# Editing a minibinder against a Rokubacteria protein

The starting design is a 68-residue minibinder that lays one strand alongside a strand of its target, a mandelate racemase/muconate lactonizing enzyme C-terminal domain-containing protein from unclassified Candidatus Rokubacteria. All structures and outcomes here are computed, and none is measured.

Target sequence: MTMKIERVEAIPVSLPLAKPIRMAGAEVRTAHNVLVRIRTDAGLLGWGECASAPTFSGETQASIAAAVAGVLAPALLGEDPLRREALRAAMDRRLLGNNGAKSAVEIALFDLAGKALGAPVYELLGGRTREAARLFWHLGNADPAADAREAAARLREGFTFFKLKVGTTTVERDIAAALQVREAVGPECDLGADANQAWDVARAIRFARGAEPARLTFLEQPVPMGDLAGMAAVARASSVPILADEGIFTAQDVLAHAREGAARIVSVKLLKAGGFTGALRAVHAAESVHLPLHLTGKVAESSIATAALVHLAVAVRELEYGLGVTNHYLSADVVAEPLRGVGGHVRPPEGPGLGVEVDEARVARLRTPG

Starting design: MEELAEFKHEGMDYKLAIKNGVYYLMNQFIVSGVSDIESPEVRKAFIEFLEENKDQIENYEYIMSKVR

Here is the predicted structure of the unmutated complex.
């Protein structure tokens, strides 16, 4: 007797941030996300989530909800939620791209599968290879002294890995920030910089060379995602490893970056890959072409998507370039006990599935009107 | 999945559909088996729709037995 999916629900939620975050020419005050709740005829509930990211993934809160309920759910209803690869294939046949919507569904399917099998999600991903994942701390003050002060504070809390936002000021000010943060945290910490596609090749090279004394661990996405030749040109012009984020959605994207010499590190996000099955395909492609891994969430995700990402982070074979989680930006979460990092590391929640306890009353209060 | 009927309730569009002999009620946010409608207001509106359209709804008696 097999369990069957009997209900699929897309729940738009608006999650306030504790303070505004400035990104790529915009200020974020509220995360507009979609939760997915799947119920089976055995009474099990699975939870998933995807952040809307119109300027990053091209998906809006409204488009994610419509894709889940109107397109993806018909492929899921009446099916066995344990058949995750078959359900992913069915979703792919019905909808091109829309990997955020697919990710929200897949996270819920893995939560269900873990609950049904009495196992945490990381056991469904090949089992853990580490007890905790190393976190980086994001620095995005657009001011060198402020970034350096924040980095020093997080160093005292046990963080040893930092990622500096660049590309929002002048190249010279960004160089100054990299140098000041390095001075503040010392030579033993990892320090990356993320330009989020802000530069042309010439500016990217100027930054990479001017910041050489900062000994950056990587330079993330210096130029637009579609410009693999530009990514490769920056990579050839400097010793700093180039990391691809925006350009990596699929395993095929990983292989294309390897062929072009466009990156030496790849960032995988669940919402880019369409969930765990797609993320594992991208991870395995990266391993096959010897590209080390960086894992990140999208600003900002509740403890649901954060837990999913942490489960992946403890399961991957190698995670040389660490993990970035985003639920700490929120002033309100949908779980009673939000996931917290300790000493610059984070552990997956204990228990079957994702290991989070979703608070339905909090979900109801945070539901986006309309 | 095959759509069988539509109705409106409080500004929201609902569709009755069937897949592999199982009946579902759906809108832009939720798809659920007709026996698993959580909102009492939606369940009542759906029952009223079924009653008002009895002659147009194939398998009306079966569907009604699952909703109640």
């Amino acid at each position: 007797m097999t369990m069957k999916i009997e209900r699929v629900e897309a729940i738009p939620v608006s999650l306030p941030l504790a303070k505004p975050i400035r990104m790529a020419g915009a200020e974020v005050r509220t995360a507009h996300n979609v939760l997915v709740r799947i119920r089976t005829d055995a009474g099990l509930l699975g939870w998933g989530e995807c952040a809307s990211a119109p300027t990053f993934s091209g998906e809006t809160q409204a488009s994610i909800a419509a894709a889940v309920a109107g397109v993806l759910a018909p492929a899921l209803l009446g099916e066995d939620p344990l058949r995750r690869e078959a359900l992913r294939a069915a979703m792919d046949r019905r909808l091109l791209g829309n990997n955020g919507a697919k990710s929200a569904v897949e996270i819920a399917l893995f939560d269900l599968a873990g609950k049904a099998l009495g196992a945490p999600v990381y056991e469904l991903l090949g089992g853990r290879t580490r007890e905790a994942a190393r976190l980086f701390w994001h620095l995005g003050n657009a001011d060198p002294a402020a970034d350096a002060r924040e980095a020093a504070a997080r160093l005292r809390e046990g963080f040893t890995f930092f990622k500096l936002k660049v590309g929002t000021t002048t190249v010279e000010r960004d160089i100054a920030a990299a140098l000041q943060v390095r001075e503040a945290v010392g030579p033993e910490c990892d320090l990356g910089a993320d330009a989020n596609q802000a530069w042309d090749v010439a500016r990217a090279i100027r930054f990479a060379r001017g910041a050489e004394p900062a000994r950056l661990t990587f330079l993330e996405q210096p130029v637009p995602m579609g410009d693999l030749a530009g990514m490769a040109a920056v990579a050839r012009a400097s010793s700093v490893p180039i990391l691809a984020d925006e350009g990596i959605f699929t395993a095929q994207d990983v292989l294309a970056h390897a062929r072009e010499g466009a990156a030496r590190i790849v960032s995988v996000k669940l919402l880019k890959a369409g969930g765990f099955t797609g993320a594992l395909r991208a991870v395995h492609a990266a391993e096959s072409v010897h590209l080390p891994l960086h894992l990140t969430g999208k600003v900002a995700e509740s403890s649901i998507a954060t837990a999913a990402l942490v489960h992946l982070a403890v399961a991957v074979r190698e995670l040389e370039y660490g993990l970035g989680v985003t639920n700490h930006y929120l002033s309100a979460d949908v779980v009673a006990e939000p996931l917290r990092g300790v000493g610059g590391h984070v552990r997956p929640p204990e228990g079957p599935g994702l290991g989070v306890e979703v608070d339905e009353a909090r979900v109801a209060r945070l539901r986006t009107p309309g | 999945m095959e759509e069988l009927a539509e109705f409106k309730h409080e500004g929201m569009d609902y569709k009755l559909a069937i897949k592999n002999g199982v009946y579902y009620l759906m809108n832009q946010f939720i798809v659920s088996g007709v026996s698993d409608i959580e909102s009492p207001e939606v369940r009542k509106a759906f029952i009223e729709f079924l009653e008002e359209n009895k002659d147009q709804i194939e398998n009306y008696e079966y569907i009604m037995s699952k909703v109640r």

The binder's Phe29, Val31 and Gly33 pair backbone to backbone with target Ala10, Val8 and Glu6. Binder Met1, Tyr24 and Val31 gather around target Leu77, with binder Lys19 hydrogen-bonding nearby. In a binder loop, Asp36 and Glu38 face a cluster of target arginines: Arg7, Arg37 and Arg39. Each candidate is made from, and compared with, the best design so far, called the incumbent.

## Asp36Tyr

What is the expected effect of Asp36Tyr on binding? It is expected to diminish binding greatly, so the starting design stays. Here Asp36 forms salt bridges with target Arg7 and Arg39, which a neutral ring cannot replace. That may matter in this setting, but the candidate has no reliable pose from which to judge.

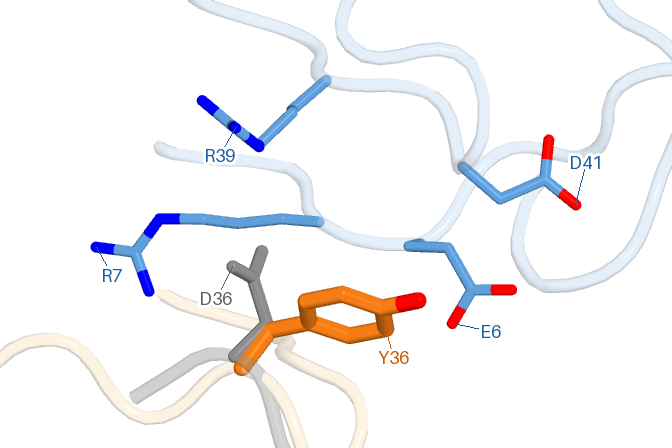
Asp36Tyr, with the old side chain gray, the new one orange, and target Glu6, Arg7, Arg39 and Asp41 blue. Only one of the repeated predictions is pictured each time, with dashes for its possible hydrogen bonds; the text goes by what most predictions agree on, which may be fewer bonds.

## Ile30Val

Does Ile30Val weaken binding? No, it is predicted to strengthen it, and this candidate becomes the incumbent. Valine, one carbon smaller, rests against target Arg7 and Glu9 from the pairing strand, as isoleucine does. Binder Glu38 gains a salt bridge to target Arg39, while binder Asp36 loses its bridge to Arg7. The smaller side chain may let nearby charges settle better.

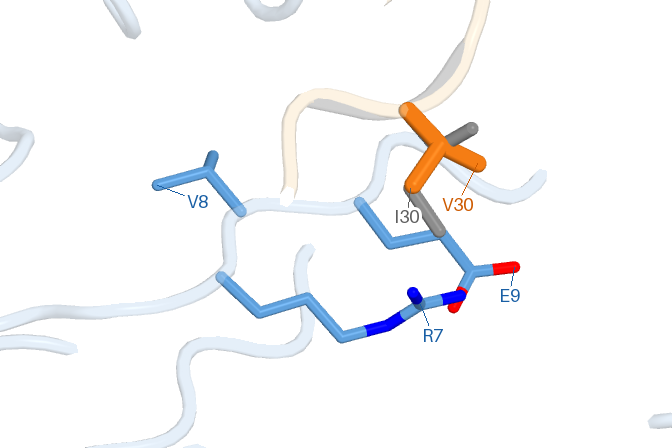
Ile30Val beside target Arg7, Val8 and Glu9.

## Phe29Tyr

Does Phe29Tyr reduce the binder's affinity? No, predicted affinity stays about the same, and the edit is not kept. Either ring at this loop position lies against target Pro12 and Ala65 and preserves the backbone pairing with Ala10. Tyrosine adds a hydrogen bond to the backbone of target Gly370, but a chain's last residue is often mobile and may make a poor anchor.

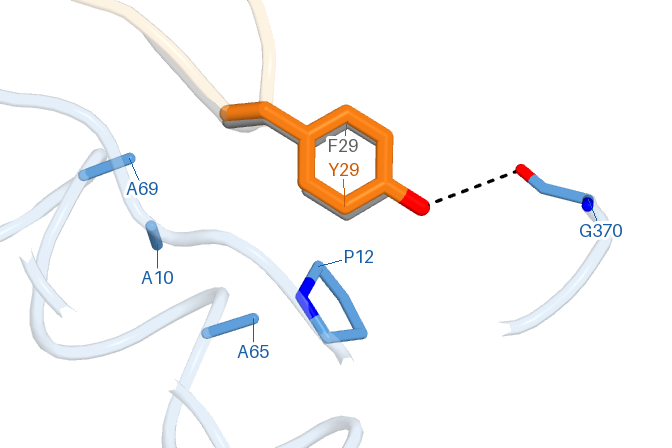
Phe29Tyr with target Ala10, Pro12, Ala65, Ala69 and Gly370.

## Val22Thr, Phe29Tyr and Ser39Asp

Are Val22Thr, Phe29Tyr and Ser39Asp together favorable or unfavorable for binding? Favorable, by prediction, and all three carry forward. Binder positions 22, in a strand, and 39, in a loop, have no lasting contact with the target before or after. Tyr29 keeps phenylalanine's contacts.

Nearby, binder Asp36 trades its salt bridge with target Arg39 for a hydrogen bond from its own backbone, and binder Glu38 settles against that arginine. Phe29Tyr alone looks neutral, and the gain cannot be assigned to any single edit.

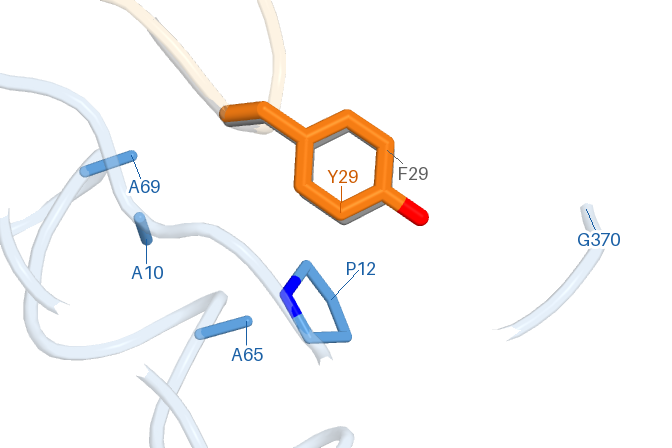
Phe29Tyr, one of the combined edits, with target Ala10, Pro12, Ala65, Ala69 and Gly370.

## Tyr24Phe

Does Tyr24Phe improve binding? No, modelled binding is far worse, and the incumbent stands. From its strand, the incumbent's Tyr24 leans on target Leu77 and hydrogen-bonds to the backbone of Gly78. Phenylalanine keeps the Leu77 contact but lacks the hydroxyl for that bond, suggesting that the polar tip helps secure the ring.

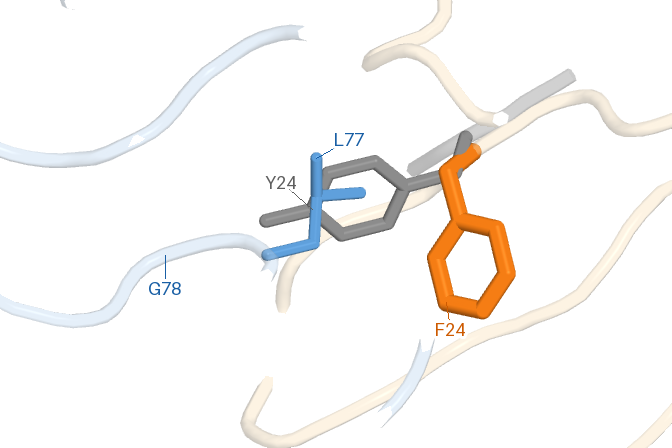
Tyr24Phe beside target Leu77 and Gly78.

## Tyr24Glu

What is the verdict on Tyr24Glu: tighter, looser or the same? Much looser, by prediction, so Tyr24 stays. The candidate cannot be placed on the target with confidence. Glutamate probably makes a poor partner for the nonpolar target Leu77, and its carboxylate cannot donate a hydrogen bond as tyrosine can.

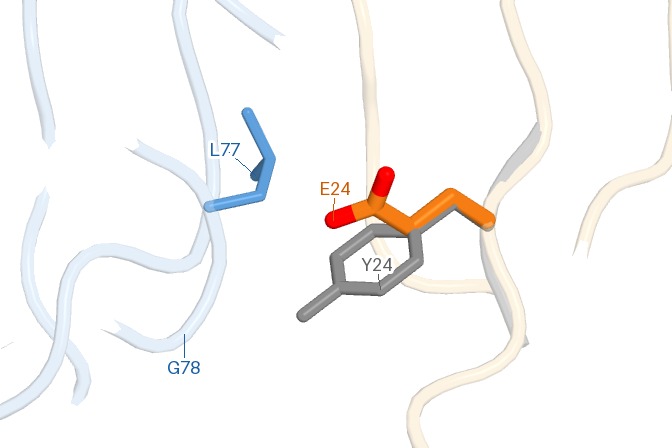
Tyr24Glu laid onto the earlier design's pose, with target Leu77 and Gly78.

## Ser32Asp

How is Ser32Asp expected to affect binding? It is expected to diminish it, and the edit is dropped. Serine sits in the pairing strand against target Arg7. Aspartate keeps that contact and adds salt bridges to Arg7 and Arg39, while binder Asp36 loses touch with target Glu6. The contacts do not readily explain the decline, though another acid may compete for arginines that binder Glu38 already engages.

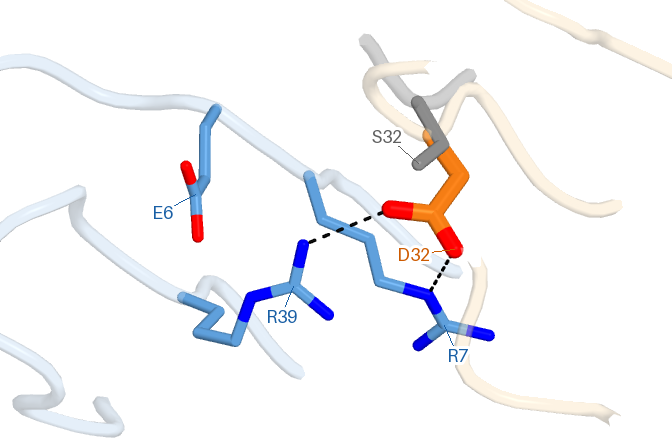
Ser32Asp with target Glu6, Arg7 and Arg39.

## Val31Leu

Does Val31Leu weaken binding? Yes, predicted binding falls sharply, so valine remains. Val31 pairs with the backbone of target Val8 and fits against Ala73 and Leu77. No dependable pose emerges with leucine. It is longer and less suited to strands than beta-branched valine, so it may crowd this spot and upset the pairing.

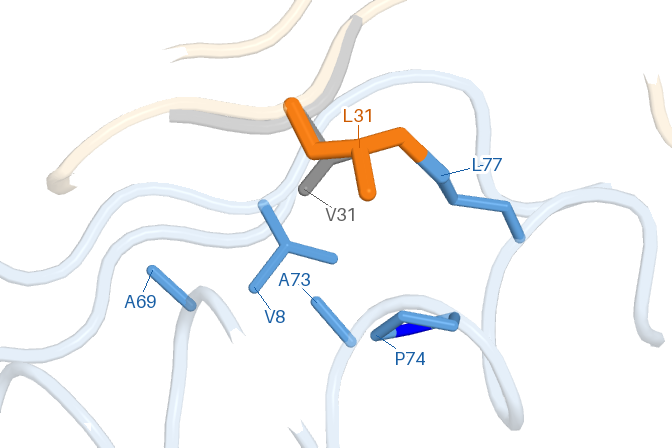
Val31Leu among target Val8, Ala69, Ala73, Pro74 and Leu77.

## Glu38Lys

Does Glu38Lys reduce affinity for the target? Yes, computed affinity drops greatly, and the incumbent holds. Glu38 forms salt bridges with target Arg7, Arg37 and Arg39. Lysine loses them all and puts a positive charge near Arg39, while binder Asp36 loses its packing against target Glu6 and its hydrogen bond to Arg39. Turning attraction into repulsion probably unseats the loop.

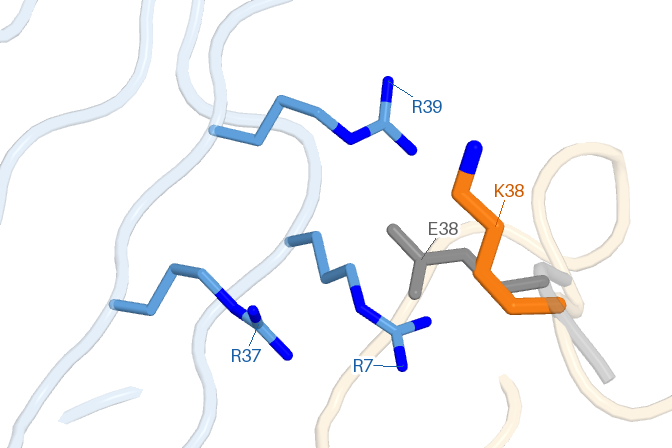
Glu38Lys with target Arg7, Arg37 and Arg39.

## Lys19Arg

Is Lys19Arg favorable or unfavorable for binding? Strongly unfavorable in the prediction, so lysine stays. From this strand position, either residue hydrogen-bonds to the backbone of target Pro74 and Leu77 and forms a salt bridge with Glu79. Arginine also comes close to target Arg94. That repulsion, perhaps with the bulk of its broader tip, may explain the loss.

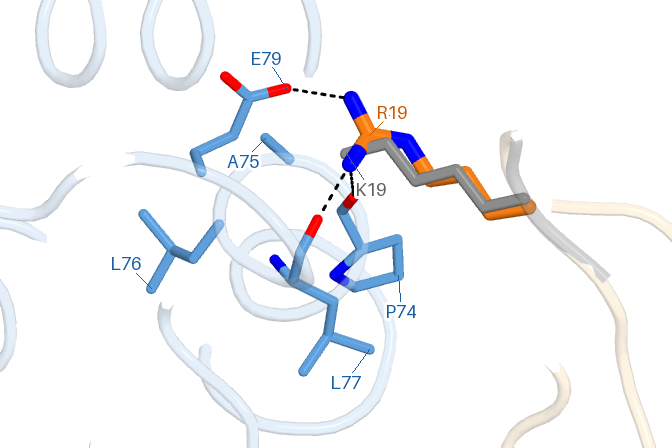
Lys19Arg with target Pro74, Ala75, Leu76, Leu77 and Glu79.

## Lys44Glu

Does Lys44Glu improve binding? No, it is predicted to be roughly neutral and is not adopted. Position 44 lies in a binder helix where neither side chain consistently reaches the target, which is probably why reversing its charge matters little.

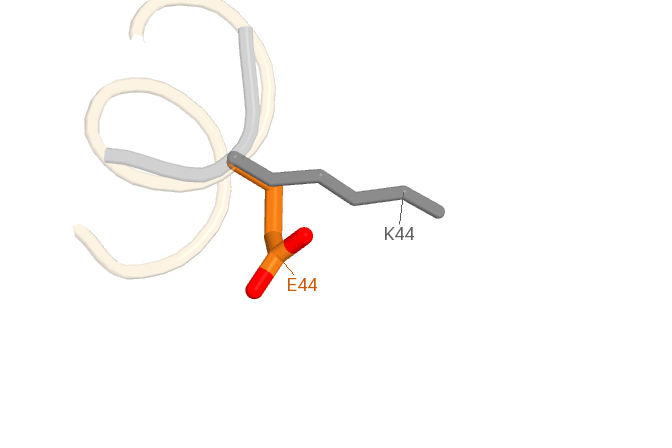
Lys44Glu, with no target residue close enough to draw.

## Asp36Asn

Is binding tighter, looser or the same with Asp36Asn? Far looser, as modelled, and the edit is discarded. The incumbent's Asp36 touches target Glu6 despite their like charges, and its backbone hydrogen-bonds to target Arg39. Asparagine could in principle keep that bond and relieve the repulsion, yet the candidate finds no convincing pose. The contacts leave this result unexplained.

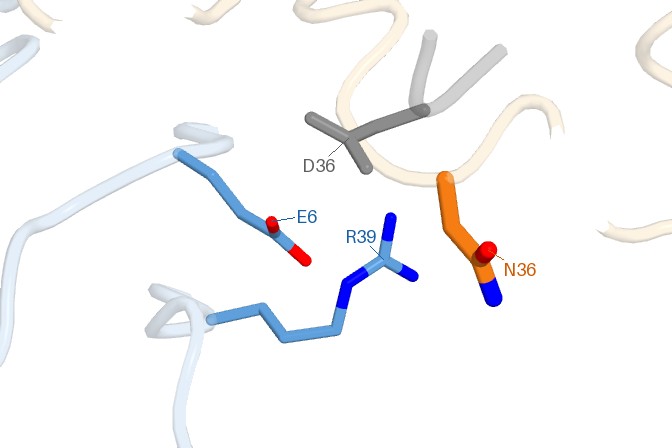
Asp36Asn laid onto the earlier design's pose, with target Glu6 and Arg39.

## Val30Glu

What effect on binding is expected from Val30Glu? Binding is expected to diminish, so Val30 stays. Valine rests on target Arg7 and Glu9, which carry opposite charges. Glutamate gains a salt bridge with the first but brings like charge to the second. Binder Asp36 also loses its hydrogen bond to target Arg39, and binder Glu38 its packing there. These costs seem to outweigh the new bridge.

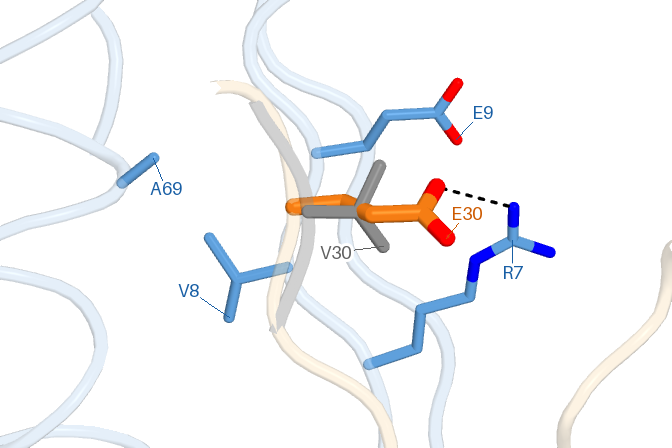
Val30Glu with target Arg7, Val8, Glu9 and Ala69.

## Gln28Leu

Does Gln28Leu weaken binding? No, predicted binding looks unaffected, and the incumbent is unchanged. This loop glutamine only grazes target Ala65 and Ala69, whereas leucine sits against Ala66. Such a small, peripheral nonpolar contact may add too little to matter.

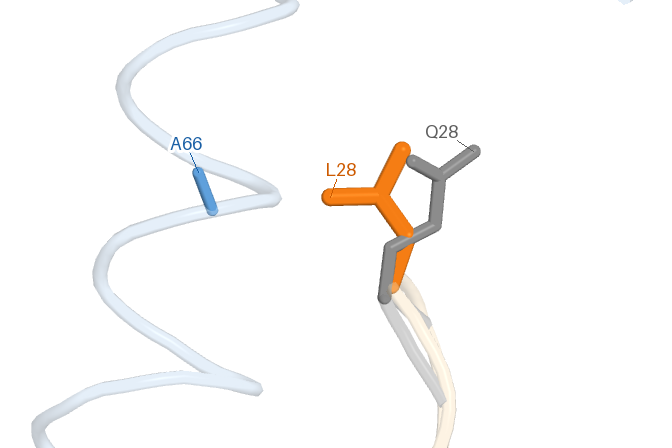
Gln28Leu beside target Ala66.

## Asp36Tyr on the current incumbent

Does Asp36Tyr reduce this incumbent's affinity? No, it raises predicted affinity greatly, and the candidate becomes the incumbent. Tyrosine removes the like charge beside target Glu6 and spreads across Glu6, Arg39 and Asp41. Its backbone hydrogen-bonds to target Arg7 in place of Arg39, and binder Glu38 gives up its packing against Arg39.

The same edit fares far worse in the starting design, where Asp36 holds salt bridges. After the intervening edits it has none to lose, so the ring's broader contact may come at less cost. Removing the charge is evidently not enough, since asparagine does that too.

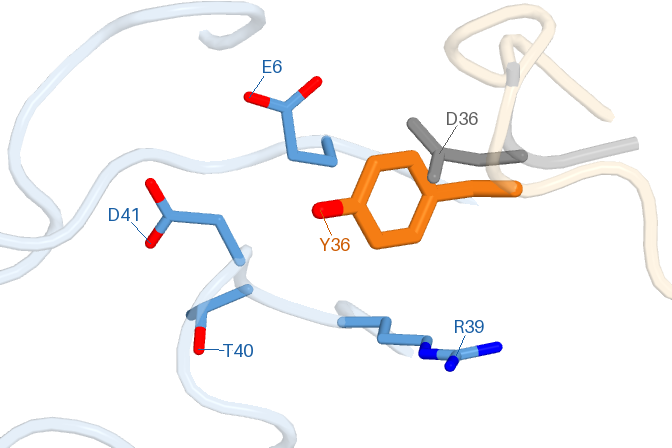
Asp36Tyr with target Glu6, Arg39, Thr40 and Asp41.

## Val30Ala

Is Val30Ala favorable or unfavorable for binding? It is predicted to be strongly unfavorable, so valine is retained. Alanine still touches target Glu9 but no longer reaches Arg7, and binder Tyr36 loses contact with target Arg39. Alanine seems too small to support this patch, and it also favors strands less than valine does.

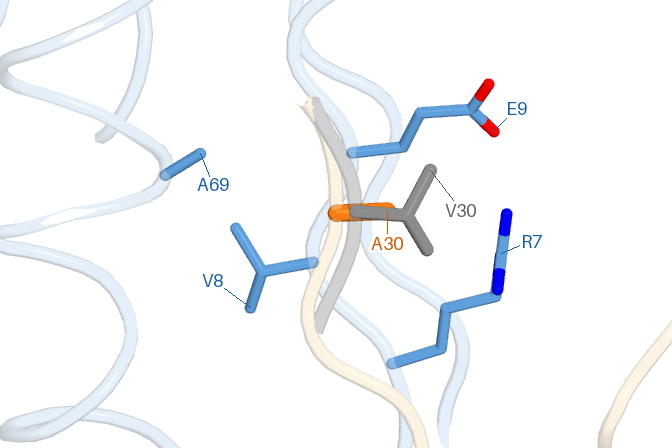
Val30Ala with target Arg7, Val8, Glu9 and Ala69.

## What this target wants from a binder

The best design overall carries Val22Thr, Phe29Tyr, Ile30Val, Asp36Tyr and Ser39Asp. It is predicted to bind far better than the starting design, with a confidently modelled interface.

Final design: MEELAEFKHEGMDYKLAIKNGTYYLMNQYVVSGVSYIEDPEVRKAFIEFLEENKDQIENYEYIMSKVR

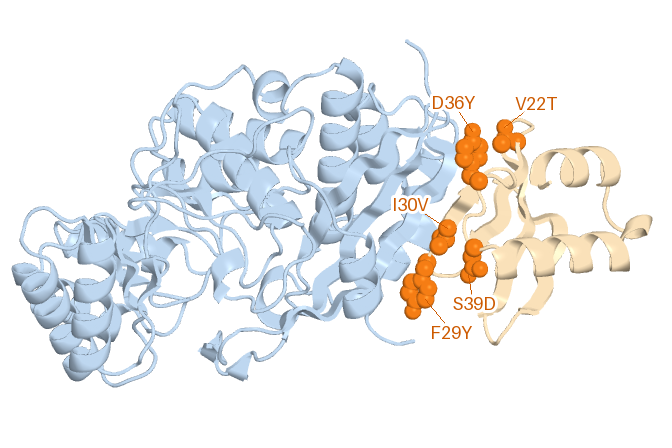
The final complex, with the target pale blue, the binder pale orange and the side chains that differ from the start as orange spheres.

The predictions favor a binder whose backbone at positions 29, 31 and 33 pairs with target Ala10, Val8 and Glu6. Along that stretch they prefer valine at 30 over isoleucine, alanine or glutamate, valine at 31 over leucine, and serine at 32 over aspartate. Either phenylalanine or tyrosine serves at 29.

Around target Leu77, they favor lysine over arginine at binder position 19, and tyrosine over phenylalanine or glutamate at 24. The tyrosine's bond to target Gly78 is absent from the final model, so the reason for that preference remains tentative.

At the target's arginine cluster, they favor an acid at binder position 38 and tyrosine at 36, the latter only in the design carrying the other retained edits. Lysine at 38 and asparagine at 36 are best avoided, as are extra acids in the pairing strand, even when they add salt bridges. The edits tried at binder positions 28 and 44 make little predicted difference.